The target is the SET domain of human histone-lysine N-methyltransferase SETD1B: KKLKFCKSHIHDWGLFAMEPIAADEMVIEYVGQNIRQVIADMREKRYEDEGIGSSYMFRVDHDTIIDATKCGNFARFINHSCNPNCYAKVITVESQKKIVIYSKQHINVNEEITYDYK

The starting design is an 82-residue minibinder: SKERMKALINERRKMLQEALIAKSEKEANRVVRSMTETYREELPKLSPEDREEMKDFGRIAMKAMTKASKKVRQEFQDVLNQ

The target site includes the aromatic residues Phe5, Trp13, Phe74 and Phe77, the charged Lys7, Asp12 and Arg76, and a loop running from Thr69 to Asn73. Every structure and binding effect described here is computed rather than measured.

## Design 1

Asp56Phe puts an aromatic ring in place of an acid in helix 3 of the starting binder, which has no reliable pose to read contacts from. The predicted verdict is a loss. The variant also lacks a clear placement, so contacts cannot explain the result. The start remains the baseline, the best design so far.

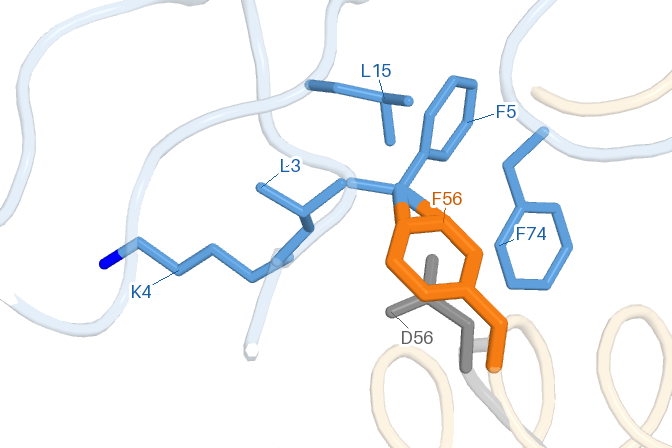
Asp56Phe near target Phe5 and Phe74, with the old binder laid onto the new pose (old side chain gray, new orange, target residues blue). Throughout, dashed lines are the polar contacts of just the one model drawn; the text goes by what most predictions agree on, which may be fewer bonds.

## Design 2

Ile60Phe enlarges a hydrophobic helix 3 residue with no assignable contacts. The modelled grip tightens, and this becomes the baseline. A defined pose appears, with Phe60 against target Phe5, Trp13 and Phe77. Its ring probably fills this aromatic patch better than isoleucine does.

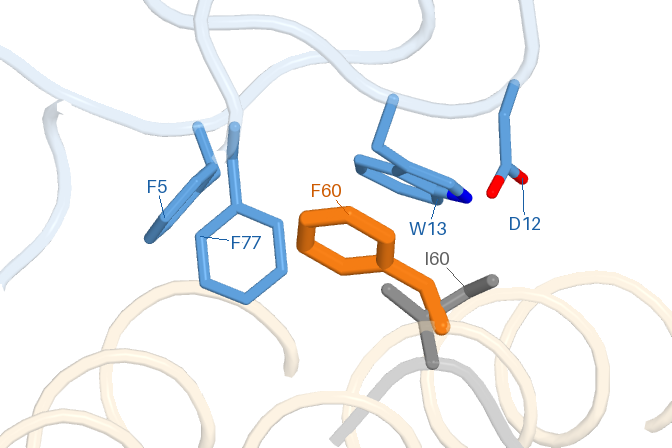
Ile60Phe with target Phe5, Trp13 and Phe77.

## Design 3

Arg13Trp/Asp56Val replaces a helix 1 arginine lying against target Lys4 and Phe5, and an aspartate that salt-bridges target Lys7 and hydrogen-bonds target Trp13. The predicted hold is weaker. No dependable pose remains, perhaps because valine can make neither polar bond, though the bulky tryptophan may contribute.

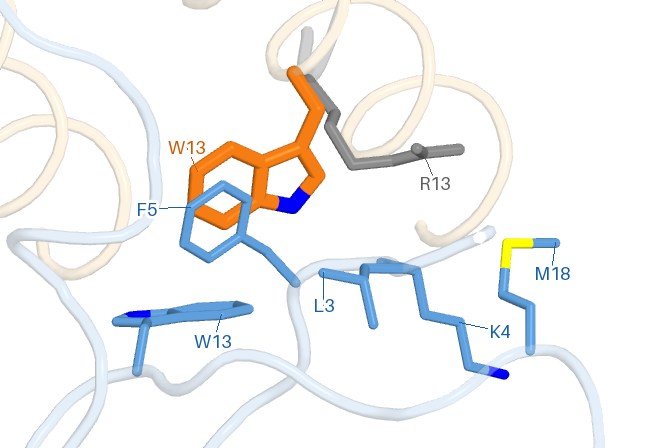
Arg13Trp with target Lys4, Phe5 and Trp13.

## Design 4

Asp56Tyr/Phe57Ile/Ala64Ser changes that aspartate and two other helix 3 residues: Phe57 rests on target Trp13, and Ala64 on target Phe77. Predicted binding drops sharply. The placement becomes uncertain, plausibly because charge pairing and hydrophobic packing suffer together.

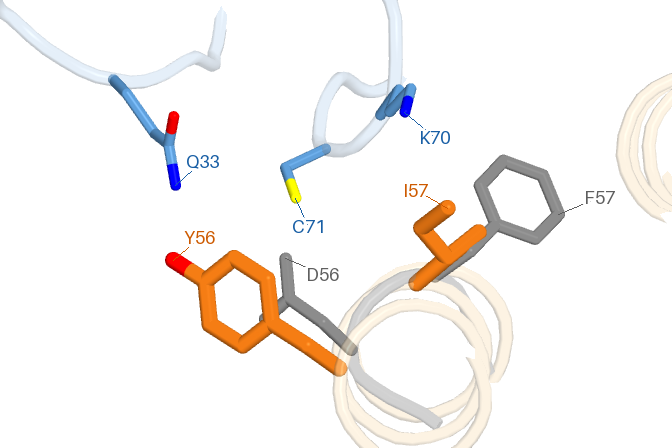
Asp56Tyr/Phe57Ile near target Gln33, Lys70 and Cys71, with the old binder overlaid on the new pose.

## Design 5

Glu41Lys/Lys67Leu/Lys70Pro alters a helix 2 glutamate with no lasting target contact, a loop lysine grazing target Lys70 and Cys71, and a helix 4 lysine grazing target Asp49 and Glu50. The computed verdict is a gain, and all three enter the baseline. Of these, only Leu67 reaches the target, brushing its Lys70. Elsewhere, binder Leu20 gains packing on target Asn73 and Arg76 while some other contacts lapse, so the benefit may be indirect.

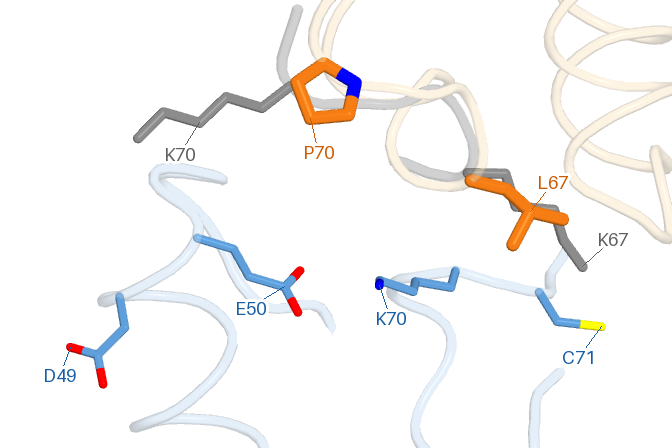
Lys67Leu/Lys70Pro with target Asp49, Glu50, Lys70 and Cys71.

## Design 6

Lys6Met/Lys23Gly replaces a helix 1 lysine without a stable partner and a loop lysine skimming target Cys71. The predicted grip loosens. Met6 reaches target Trp13 and Gly23 holds no contact, while binder Arg12, Leu16 and Leu20 each give up some packing. That trade may cost more than it returns.

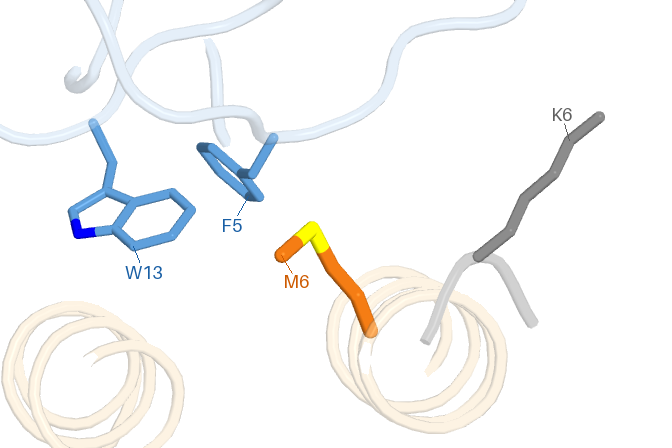
Lys6Met near target Phe5 and Trp13, with the old binder overlaid on the new pose.

## Design 7

Leu20Glu/Lys63Gly removes a helix 1 leucine nestled against target Asn73, Phe74, Arg76 and Phe77, and a helix 3 lysine that pairs with target Asp12 and contacts Arg76 and Phe77. The modelled hold is far weaker. The binder has no settled position, probably reflecting the loss of both nonpolar packing and a salt bridge.

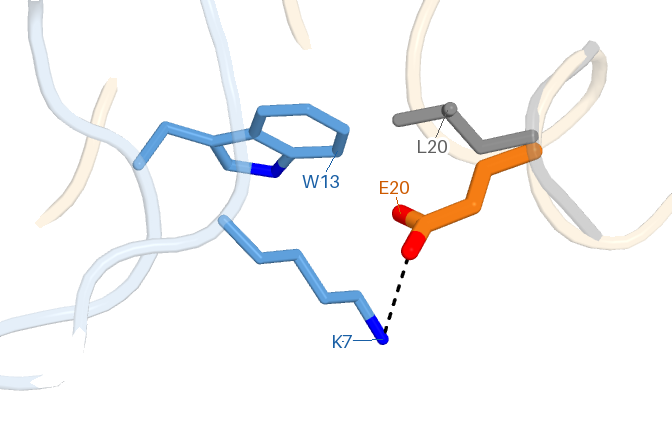
Leu20Glu near target Lys7 and Trp13, with the old binder overlaid on the new pose.

## Design 8

Leu20Asn/Thr66Asp changes the same leucine and a loop threonine that touches target Ile52 and hydrogen-bonds the backbone of target Thr69. Predicted binding falls steeply. No clear pose emerges; a charge beside the nonpolar isoleucine may be costly, but the two effects cannot be separated.

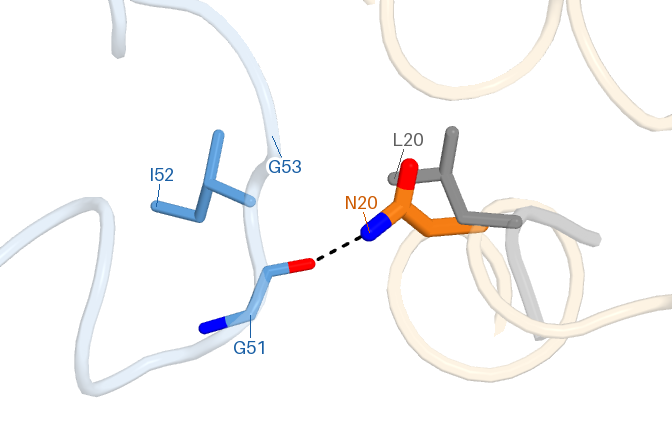
Leu20Asn near target Gly51, Ile52 and Gly53, with the old binder overlaid on the new pose.

## Design 9

Leu20Thr/Glu53Arg shortens that leucine and reverses the charge of a helix 3 residue lying on target Trp13. The predicted verdict is a large loss. The pose is unresolved, and either reduced packing or the charge reversal could be responsible.

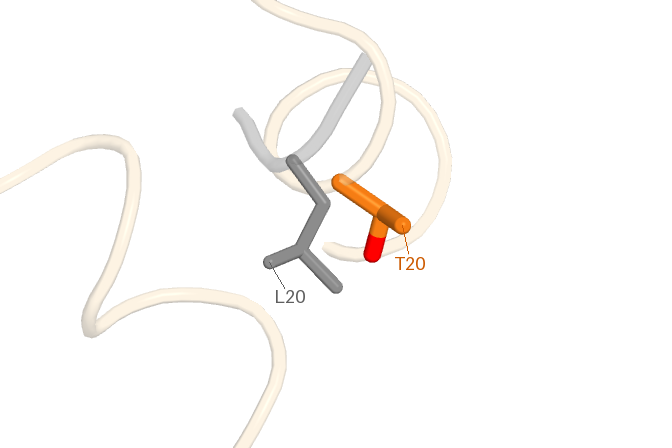
Leu20Thr, with the old binder overlaid on the new pose.

## Design 10

Leu20His/Phe60Ile/Ala64Gln changes the leucine, the ring in the aromatic patch, and an alanine just reaching target Arg76 and Phe77. The computed grip loosens greatly. The placement is again unreliable, consistent with undoing design 2, although the other replacements may add to the damage.

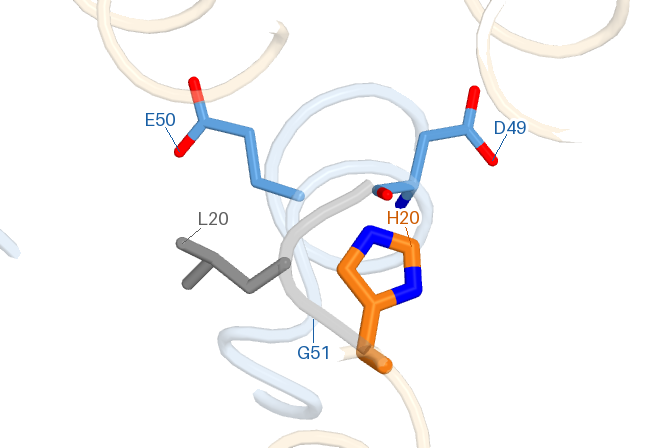
Leu20His near target Asp49, Glu50 and Gly51, with the old binder overlaid on the new pose.

## Design 11

Glu53Phe/Phe57Met/Phe60Trp reworks helix 3 residues around target Trp13; both phenylalanines also meet target Phe5. The predicted hold is weaker. All three still touch target Trp13, but Met57 misses target Phe5, Trp60 extends to target Asp12, and the binder shifts. Tryptophan may be too large for the original fit.

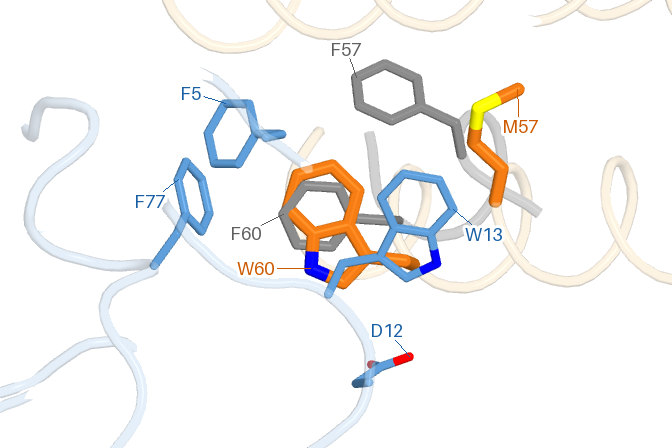
Phe57Met/Phe60Trp with target Phe5, Asp12, Trp13 and Phe77.

## Design 12

Asp56Tyr/Phe60Tyr/Thr66Lys replaces the partners of target Lys7, the aromatic patch and target Ile52, respectively. Modelled binding drops heavily. No trustworthy pose results. A missing salt bridge and a hydroxyl in nonpolar surroundings are both plausible causes.

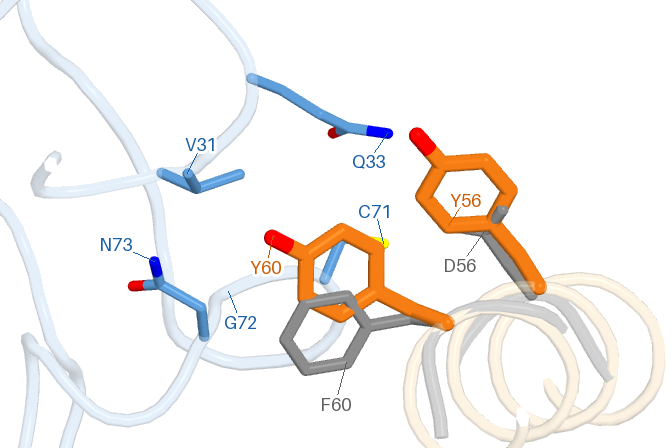
Asp56Tyr/Phe60Tyr near target Val31, Cys71 and Asn73, with the old binder overlaid on the new pose.

## Design 13

Arg13Leu/Leu20Asn/Ile21Met alters helix 1. Arg13 touches target Lys4 and hydrogen-bonds the backbone of target Leu3, Leu20 retains its packing around target Phe74, and Ile21 has no regular partner. The predicted verdict is a large gain, and all three join the baseline.

Leu13 lies against target Phe5 and Phe74, Met21 meets target Val31 and Asn73, and Asn20 only brushes the target loop and Arg76. Binder Asn10 gains a hydrogen bond to the backbone of target Phe5. Since Leu20Asn also appears in design 8, the new hydrophobic contacts seem the likelier cause, though none is tested alone.

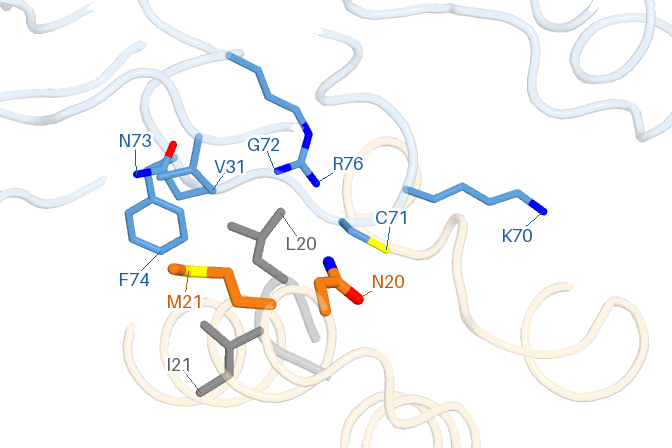
Leu20Asn/Ile21Met with target Val31, Cys71, Asn73 and Arg76.

## Design 14

Lys23Gly/Thr66Asn changes two loop residues: Lys23 rests on target Cys71, while Thr66 contacts target Ile52, Lys70 and the Thr69 backbone. The predicted grip tightens, and both are carried forward. Gly23 makes only faint contact, whereas Asn66 keeps the threonine's interactions and adds packing on target Thr69. The amide may fit better, or glycine may relax its loop.

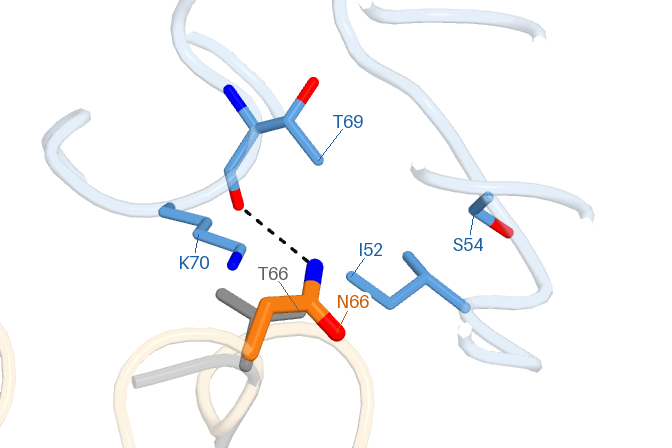
Thr66Asn with target Ile52, Thr69 and Lys70.

## Design 15

Lys6Met/Asn10Met/Asn20Glu replaces helix 1 residues touching target Trp13, Phe5 and Cys71, respectively. The computed hold is much weaker. Both methionines pack against aromatic residues and Glu20 salt-bridges target Arg76, but position 10 loses its hydrogen bond to the target backbone. The added contacts may not repay that loss.

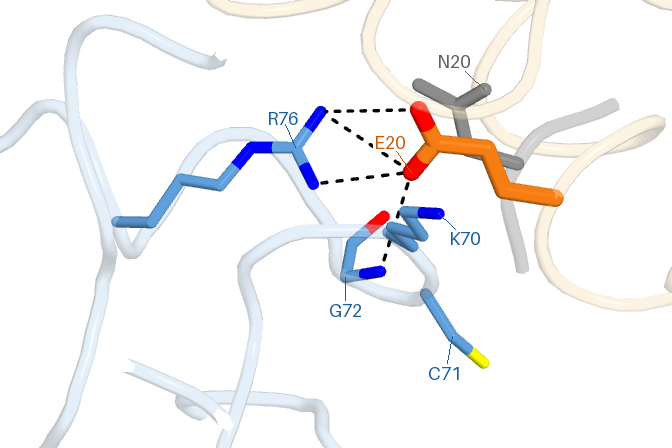
Asn20Glu with target Lys70, Cys71, Gly72 and Arg76.

## Design 16

Asp56Met alone removes the acid that bonds to target Lys7 and Trp13 while sitting near the like-charged target Asp12. Predicted binding drops sharply. Met56 merely grazes target Trp13, suggesting that the aspartate's polar bonds outweigh any repulsion.

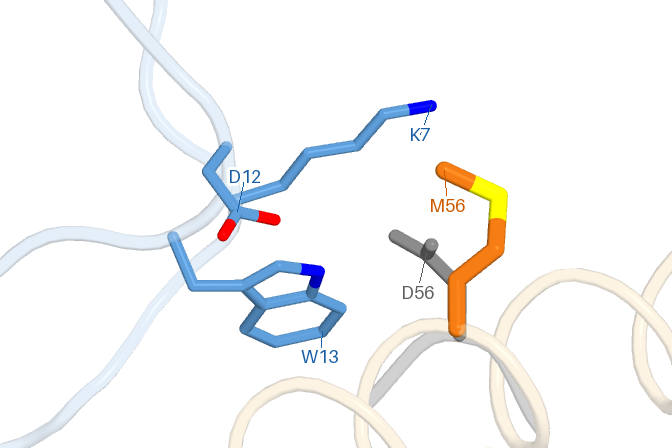
Asp56Met with target Lys7, Asp12 and Trp13.

## Design 17

Gln17Glu/Asn20Leu/Asp56Glu changes a helix 1 glutamine contacting target Asn73 and Phe74, the asparagine on target Cys71, and the same aspartate. The predicted verdict is about neutral, so the baseline stands. Glu17 preserves the glutamine's contacts, Leu20 meets target Phe74, and Glu56 keeps the salt bridge without the hydrogen bond. Small gains and losses may cancel.

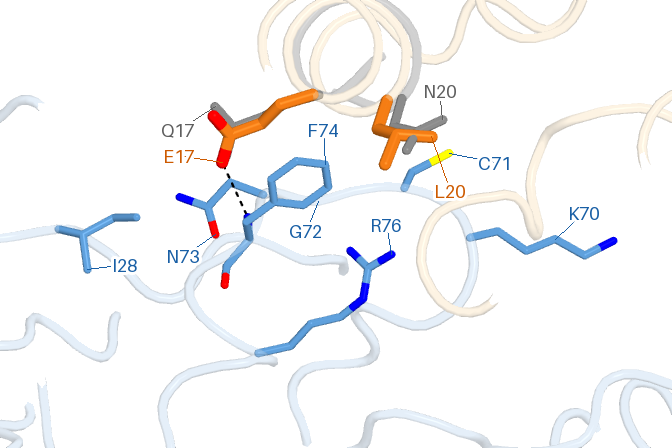
Gln17Glu/Asn20Leu with target Cys71, Asn73 and Phe74.

## Design 18

Lys6Met/Asn66Thr replaces the lysine on target Trp13 and the asparagine on target Ile52, Thr69 and Lys70. The modelled grip loosens. Met6 keeps its partner and Thr66 its backbone bond, but packing on target Thr69 and Lys70 disappears. That may explain the decline, although every design containing Lys6Met loses ground.

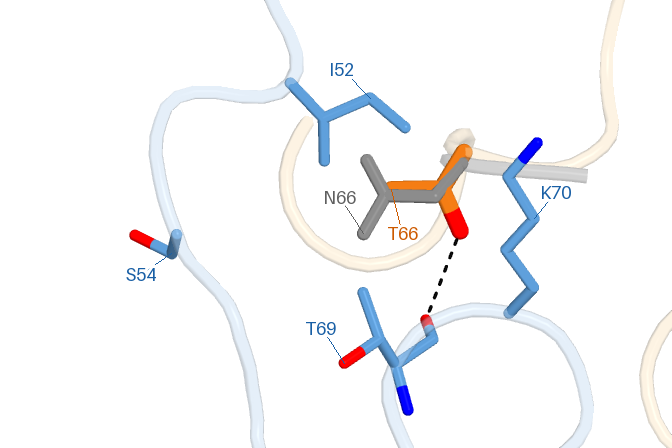
Asn66Thr with target Ile52, Thr69 and Lys70.

## Design 19

Lys14Trp/Asn20Asp/Met21Val alters helix 1, where Lys14 lies on target Phe74, Asn20 on target Cys71, and Met21 on target Val31 and Asn73. The predicted hold is weaker. Trp14 hardly reaches its partner, Asp20 pairs with target Arg76, and Val21 keeps the methionine's contacts. The salt bridge apparently fails to offset poorer packing.

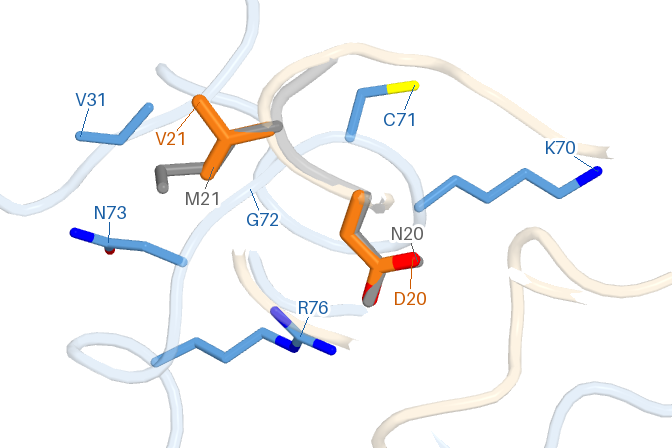
Asn20Asp/Met21Val with target Val31, Asn73 and Arg76.

## The best design and what the target wants

Design 14 is the best overall, with predicted binding far better than the start: SKERMKALINERLKMLQEANMAGSEKEANRVVRSMTETYRKELPKLSPEDREEMKDFGRFAMKAMNLASPKVRQEFQDVLNQ

It carries Arg13Leu/Leu20Asn/Ile21Met/Lys23Gly/Glu41Lys/Ile60Phe/Thr66Asn/Lys67Leu/Lys70Pro.

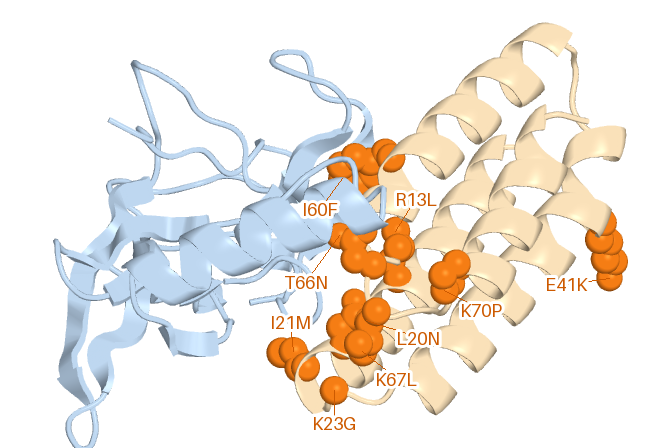
The final complex, with the target pale blue, the binder pale orange and side chains that differ from the start as orange spheres.

The predictions favor an interface carried by binder helices 1 and 3. Single replacements give the clearest evidence: phenylalanine at position 60 against target Phe5, Trp13 and Phe77, and an acid at 56 facing target Lys7. Binder Phe57 adds aromatic packing, and binder Lys63 pairs with target Asp12.

Combined replacements suggest hydrophobic side chains at 13 and 21, and asparagines at 10 and 66 that hydrogen-bond the target backbone. Position 20 depends on context: leucine and asparagine both appear in favored designs, whereas every variant with an acid there fares worse, even when it bridges to target Arg76.

The predictions argue against removing the charge at 56, exchanging Phe60 for isoleucine or a larger ring, and assuming that an extra contact means a better design.